# Substitutions in a nanobody against a START-like domain protein

The target is a START-like domain-containing protein from Spirosomataceae.

Target sequence: MTKHKFVTEFPFKTSPKVLFNYINSAGGLQQWFANHVSIDSDQNYIFEWDETLHKATHVSRPGKSARFDFLDADEGNSLEFKLILGELDGSTYLRISDTSDNDDDDELQDLWEGLISDLKDIVGG

Starting nanobody, numbered sequentially along the chain: QVQLVESGGGLVQAGGSLRLSCVVSGSISKHNTMGWYRQAPGKQRELVAAISGSGKTKYVDSVKGRFTISKDNAKKTVYLQMNSLKPEDTADYFCNLSLALLGLNEVWGQGTQVTVSS

Predicted complex (target, then binder):
């Protein structure tokens, strides 16, 4: 019934403009987030993990955020990527909100650390 | 579709050792968690050991110090080394693959029987 919202943040040295391309496009997301990413004729995103397809709606605030609300068997799951400027240190932060039935925060943090490590390798920190 | 095939089960005397293998077929995310579960007759399936995509391991208390989970990414294989086996370790052992992301994807193998005689 009630989904669990997990929130975490990671600092990046990369500019928000560069980083946004990797959280708000199929080609960008495919490089670090999912095995394959495409967009269907209804502008829904199709993610592939472990040879299984997962469809989500997509809403973005250009340069600010990308949100995906999953459909069908995944209904109620959602993912939001939000870019935040750290006023004191000038860093760009990526805030991730991961809503699902998984309430194991330690497992989720470990997962996101691995995914973000891959992203940092691509964008140079 | 992704499939998991266990092997290495059998009959062994108490105090002995077995090594279970789980071979993954198909294309999988490197951030999956893989694990071994077991189920004895009349009991609920329980986690035995798990290894995350980053290599972090977890064990149920009853097997700590005796069982070791490991993986070989090149062979797409997860192992459970079981030492100092006891009759209470007798169960069907199942390989599991899961992705913590959004609670998505869970794949189970068919199981392999381990029987520990006294």
């Amino acid at each position: 019934m009630t989904k669990h919202k997990f929130v975490t943040e990671f600092p990046f040295k990369t500019s928000p403009k560069v980083l946004f391309n990797y959280i708000n496009s199929a080609g960008g997301l495919q490089q670090w987030f999912a095995n394959h990413v495409s967009i269907d004729s209804d502008q829904n995103y199709i993610f592939e993990w472990d040879e299984t397809l997962h469809k989500a709606t997509h809403v973005s605030r250009p340069g600010k955020s990308a949100r995906f609300d999953f459909l069908d068997a995944d209904e109620g799951n959602s993912l939001e990527f939000k870019l935040i400027l750290g006023e004191l240190d000038g860093s760009t932060y990526l805030r991730i909100s991961d809503t699902s039935d998984n309430d194991d925060d330690d497992e989720l943090q470990d997962l996101w650390e691995g995914l973000i490590s891959d992203l940092k390798d691509i964008v140079g920190g | 579709q992704v499939q998991l095939v266990e092997s290495g089960g059998g009959l062994v005397q108490a105090g002995g050792s077995l090594r279970l293998s789980c071979v993954v077929s198909g294309s999988i995310s490197k951030h999956n968690t893989m694990g071994w579960y077991r189920q004895a007759p009349g009991k609920q399936r329980e986690l035995v050991a798990a290894i995350s995509g980053s290599g972090k391991t977890k064990y149920v208390d009853s097997v700590k110090g005796r069982f070791t989970i490991s993986k070989d990414n090149a062979k797409k294989t997860v192992y459970l080394q079981m030492n100092s086996l006891k009759p209470e370790d007798t169960a069907d052992y199942f390989c599991n693959l899961s992705l913590a992301l959004l609670g998505l994807n869970e794949v189970w193998g068919q199981g392999t029987q381990v029987t520990v005689s006294s």

Every structure and outcome here is a computed prediction, with nothing measured at the bench.

Candidate 1 makes S52D, L97I and L99F. The nanobody's S52 hydrogen-bonds to target D110, L97 grazes target D50, and L99 rests against target W49. The candidate is predicted to bind much more weakly, so the start remains the running best. F99 reaches target L111, but D52 puts a negative charge beside target D110, which loses its hydrogen bond to binder S54. Repulsion between the acids probably contributes.

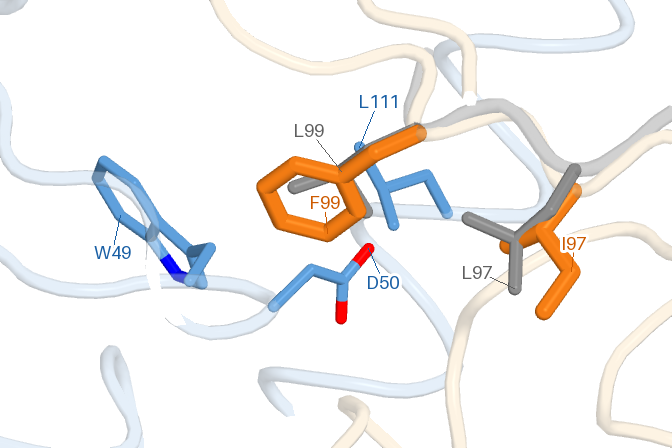
L99F and L97I near target W49, D50 and L111, with old side chains gray, new ones orange and target residues blue. The close-ups each come from a single predicted structure, whose polar contacts are dashed; the text goes by what most predictions agree on, which may be fewer bonds.

Candidate 2 combines I28V, L101Y and L102I. I28 contacts target D50, L101 nestles among target F33, W49, L111 and W112, and L102 lies against target F70 and N77. These substitutions are predicted to impair binding and are dropped. Y101 adds hydrogen bonds but loses target W112, while I102 loses target F70. The new polar contacts may not repay the lost hydrophobic packing.

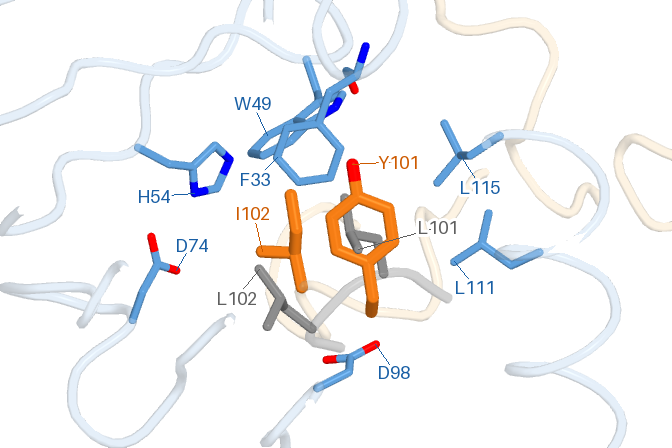
L101Y and L102I with target F33, W49, L111 and L115.

Candidate 3 tries S98R, A100P and L101I. S98 has no stable partner, A100 touches target E107 and L111 and bonds through its backbone to target N102, and L101 occupies the hydrophobic pocket. Predicted binding is about unchanged, and the running best stands. R98 forms a salt bridge with target E107, P100 preserves alanine's contacts, and I101 trades target W49 for L79. Gains and losses may cancel.

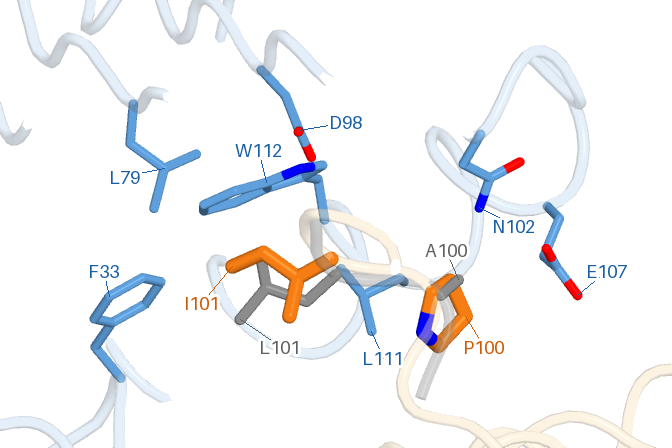
L101I and A100P among target F33, L79, N102, L111 and W112.

Candidate 4 carries S52G, L101Y and L102F, replacing the serine bonded to target D110 and the leucines against target F33 and F70. It is predicted to bind far more weakly and is set aside. Nearby backbone groups now bond to target D110, but binder K56 loses its salt bridge there. Y101 loses target F33 and W112, suggesting that tyrosine fits this pocket poorly.

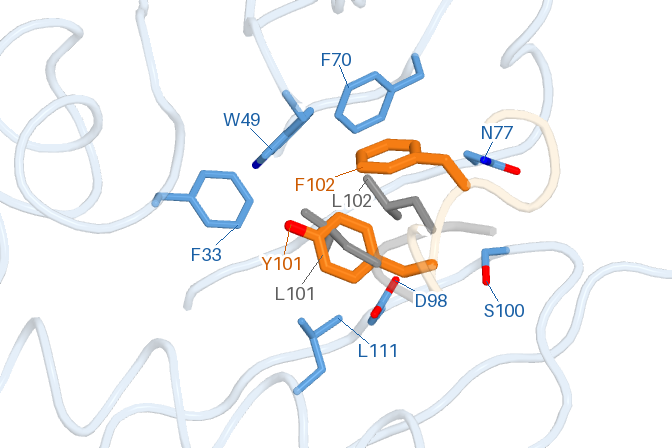
L102F and L101Y beside target F33, W49, F70 and L111.

Candidate 5 pairs I28T with S29N in CDR1. I28 leans on target D50, to which S29 makes a backbone hydrogen bond. The pair is predicted to improve binding, and this becomes the running best. T28 makes only glancing contact, whereas N29 keeps the backbone bond, hydrogen-bonds to target N35 and meets target W49. Asparagine's longer reach is a plausible explanation, though neither substitution is tested alone.

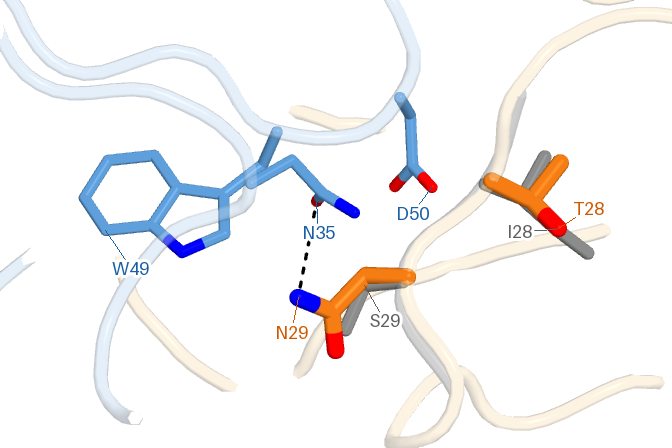
S29N and I28T next to target N35, W49 and D50.

Candidate 6 introduces G26N, S27Y and A100W. G26 brushes target E51, S27 holds it through a backbone hydrogen bond, and A100 sits against target E107 and L111. The set is predicted to impair binding severely and is discarded. The nanobody cannot be placed reliably, so its new contacts are unknown. Tryptophan may simply be too large for alanine's place beside the target helix.

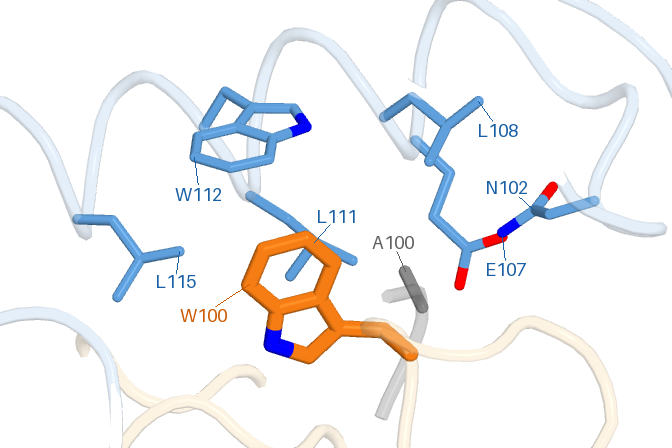
A100W with target N102, E107, L111 and W112.

Candidate 7 makes T28Q, H31F and N32G. T28 skims target N35 and D50, H31 lies on target G114 and L115 while hydrogen-bonding to D118, and binder N32 bonds to target D50. This version is predicted to bind much more weakly, leaving the running best unchanged. No dependable pose emerges. Neither phenylalanine nor glycine can make side-chain hydrogen bonds, which could be part of the cost.

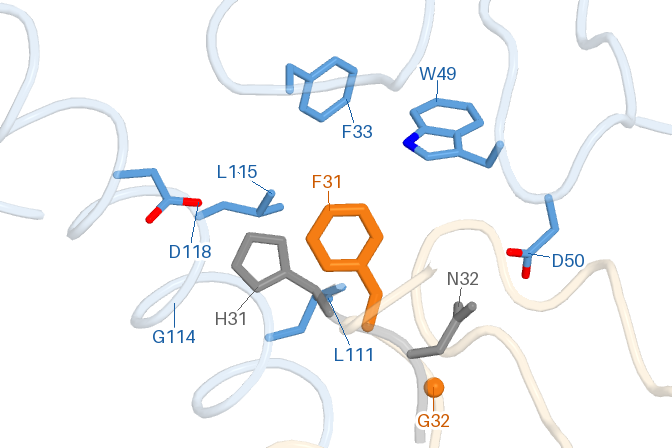
H31F and N32G near target D50, G114, L115 and D118.

Candidate 8 changes CDR3 with L97F, L99I and L101I. These leucines respectively graze target D50, contact target W49 and fill the pocket beside it. Together the substitutions are predicted to impair binding greatly, and none is kept. I101 loses target F33, W49 and L79, while binder V2 and S27 let go of target E51. Since L101I also appears in the neutral candidate 3, the other substitutions or their combination seem likelier causes.

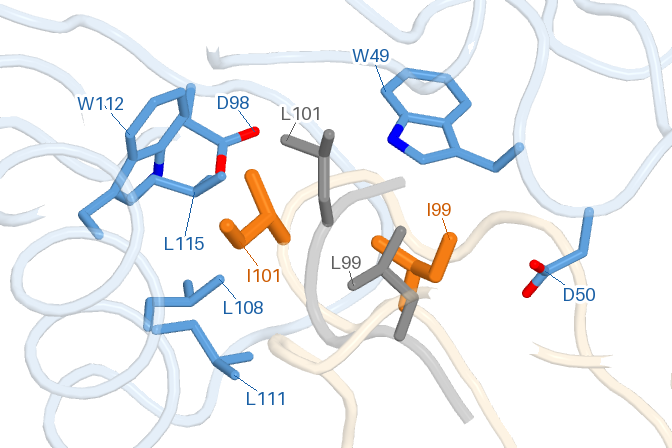
L101I and L99I alongside target W49, L111, W112 and L115.

Candidate 9 tests K30R and T33Y. K30 forms a salt bridge with target D118, and T33 only just reaches target E107. The nanobody is predicted to bind more weakly, so both are dropped. R30 retains the salt bridge and Y33 settles against target E107, so the contacts do not explain the decline.

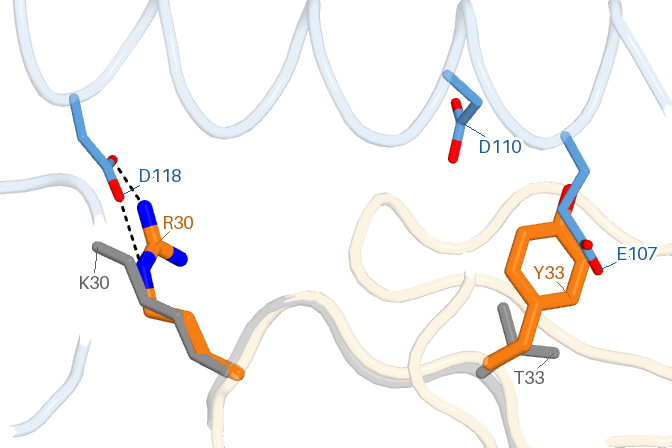
T33Y and K30R with target E107, D110 and D118.

Candidate 10 brings T28S, N29D and T33S. Both threonines touch the target lightly, while N29 engages target N35, W49 and D50. Predicted to bind far more weakly, it does not replace the running best. D29 keeps only the backbone bond to target D50. Aspartate lacks asparagine's side-chain hydrogen-bond donor and brings negative charge to an acidic loop, either of which could hurt.

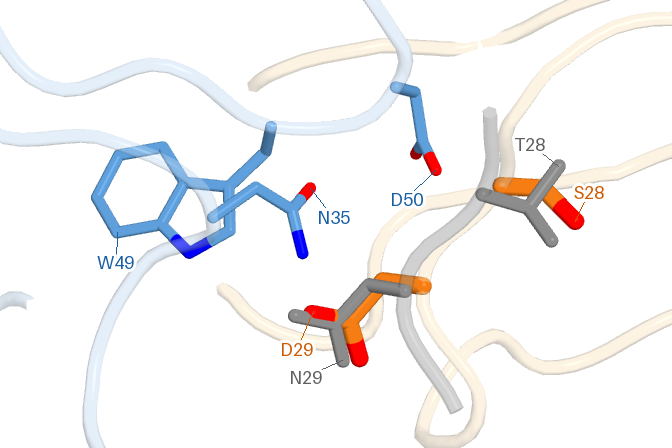
N29D and T28S beside target N35, W49 and D50.

Candidate 11 combines S27T, S54G and L97Y. S27 contacts target E51, S54 hydrogen-bonds to target D110, and L97 brushes target D50. The combination is predicted to impair binding sharply and is left behind. T27 and Y97 both bond to target D50, but binder N29 loses its hold on target W49 and D50, and contacts with target E51 disappear. The new bonds appear to displace a more favorable arrangement.

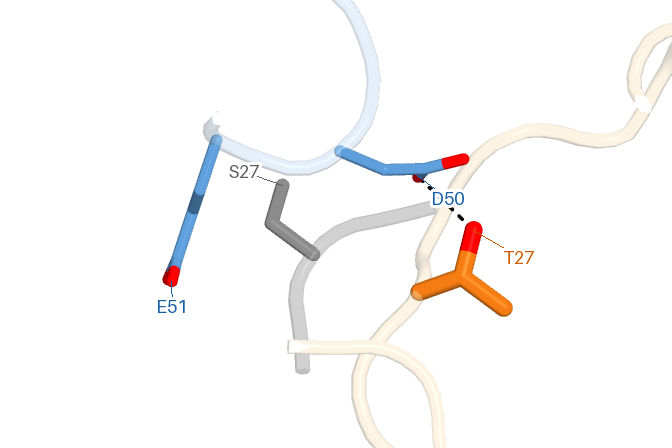
S27T next to target D50 and E51.

Candidate 12 makes H31Y, A100G and L101I. H31 bonds to target D118, A100 rests on target E107 and L111, and L101 fills the pocket. It is predicted to bind more weakly, and the running best holds. Y31 gains a bond to the backbone of target G114, but G100 loses alanine's packing and I101 loses target W49 and L79. Binder N29 and N32 also give up hydrogen bonds, so the losses probably outweigh the gains.

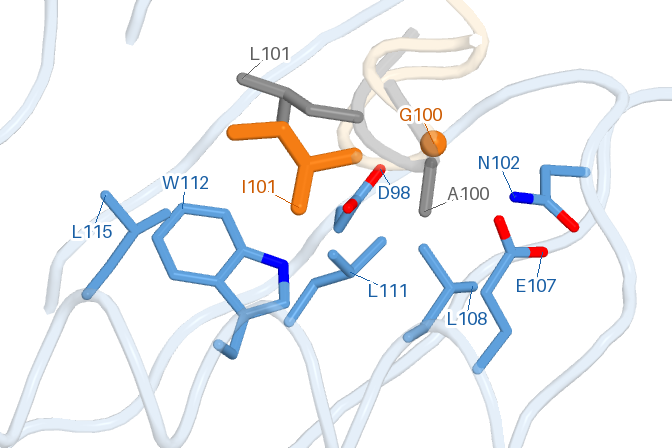
L101I and A100G among target N102, E107, L111 and W112.

Candidate 13 tries K56R, S98Y and L102F. In the running best, K56 scarcely reaches target D110, S98 lacks a steady partner, and L102 contacts target W49, F70 and N77. The candidate is predicted to bind more tightly, and all three substitutions carry forward. R56 forms a salt bridge with target D110, Y98 hydrogen-bonds to target E107, and F102 spreads across target F70, N77, S78, L79 and S100. Together these may outweigh binder L101's loss of target L111 and W112. L102F also appears in candidate 4, so its companions seem to matter.

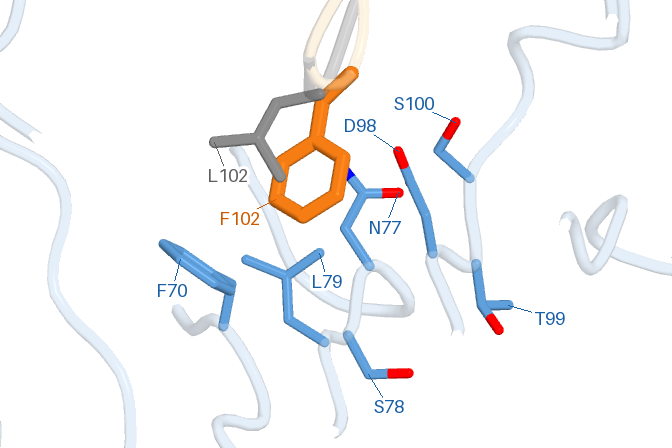
L102F with target F70, N77, S78, L79 and S100.

Candidate 14 introduces N29Q, R56D and L104F. N29 bonds to target N35, R56 pairs with target D110, and L104 lies against target W49 and H54. These changes are predicted to impair binding heavily and are discarded. Q29 loses the bond to target N35, F104 leaves target W49, and D56 faces target D110 with a like charge. Turning attraction into repulsion is a likely contributor.

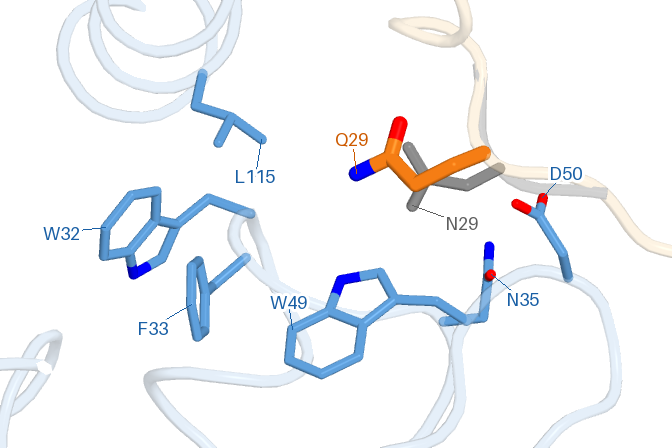
N29Q near target N35, W49 and D50.

Candidate 15 carries N32D, A100P and G103L. N32 hydrogen-bonds to target D50, A100 contacts target N102, E107 and L111, and G103 has no consistent contact. The result is predicted to bind more tightly and becomes the running best. P100 keeps alanine's contacts and may stiffen the loop, L103 meets target N102, and binder N105 gains a bond to target D50. D32 sits close to that same acid, so it may be tolerated rather than helpful.

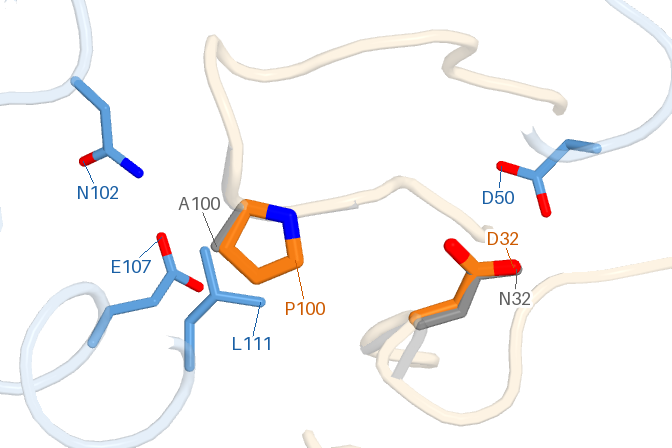
A100P and N32D with target D50, N102, E107 and L111.

Candidate 16 makes K30Y, Y98P and P100D. K30 pairs with target D118, Y98 bonds to target E107, and P100 rests against target E107 and L111. It is predicted to bind much more weakly and is not kept. Its pose is too uncertain to assign contacts. Plausible costs include removing a salt bridge and a hydrogen bond, and placing an acid near target E107.

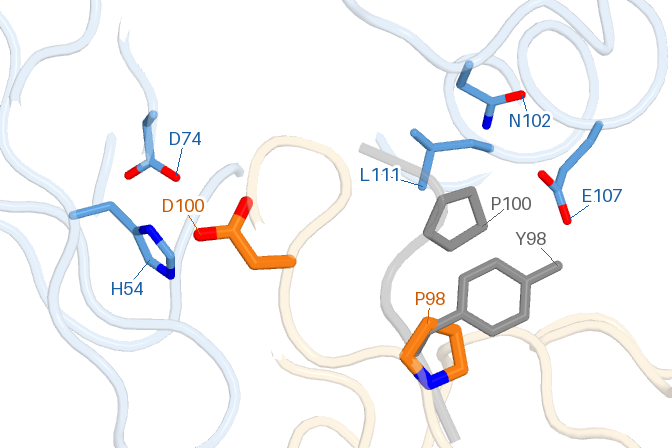
P100D and Y98P, laid onto the earlier design's pose, near target N102, E107 and L111.

The best design overall is candidate 15, which is predicted to bind much more tightly than the start. It carries I28T, S29N, N32D, K56R, S98Y, A100P, L102F and G103L, and its interface is modelled with confidence.

Final sequence: QVQLVESGGGLVQAGGSLRLSCVVSGSTNKHDTMGWYRQAPGKQRELVAAISGSGRTKYVDSVKGRFTISKDNAKKTVYLQMNSLKPEDTADYFCNLYLPLFLLNEVWGQGTQVTVSS

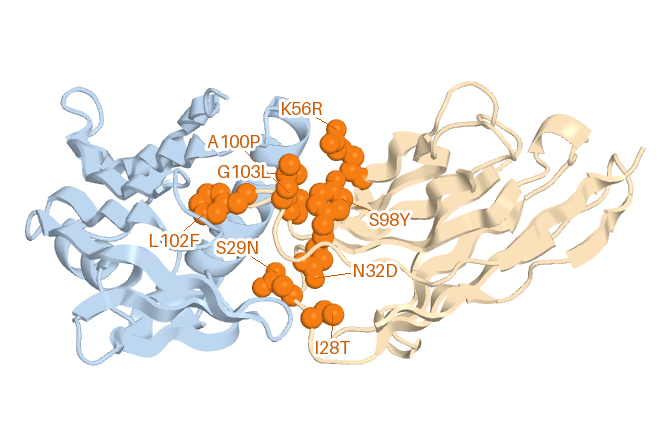
The whole final complex, with the target pale blue, the binder pale orange and side chains that differ from the start as orange spheres.

Against this target, the predictions favor a hydrophobic CDR3 surrounded by polar partners for the target's acids, although every preference is inferred from grouped substitutions. Binder leucines at 99, 101 and 104 gather around target W49, and phenylalanine at 102 covers the patch around target F70 and L79. Binder position 100 suits compact alanine or proline, while leucine at 103 adds contact with target N102.

Around that core, the favored design uses N29 to reach target N35, S27 to hold target E51, and N105 to bond to target W49, D50 and H54. Binder K30 and H31 engage target D118, S52 and S54 bond to target D110, and Y98 bonds to target E107. A positive residue looks preferable at binder position 56, though its salt bridge does not persist in the final model.

The predictions argue against acids at binder positions 29, 52, 56 and 100, tryptophan or glycine at 100, tyrosine at 101, and replacing the leucines at 97 and 99. They also caution against adding hydrogen bonds at the expense of existing packing.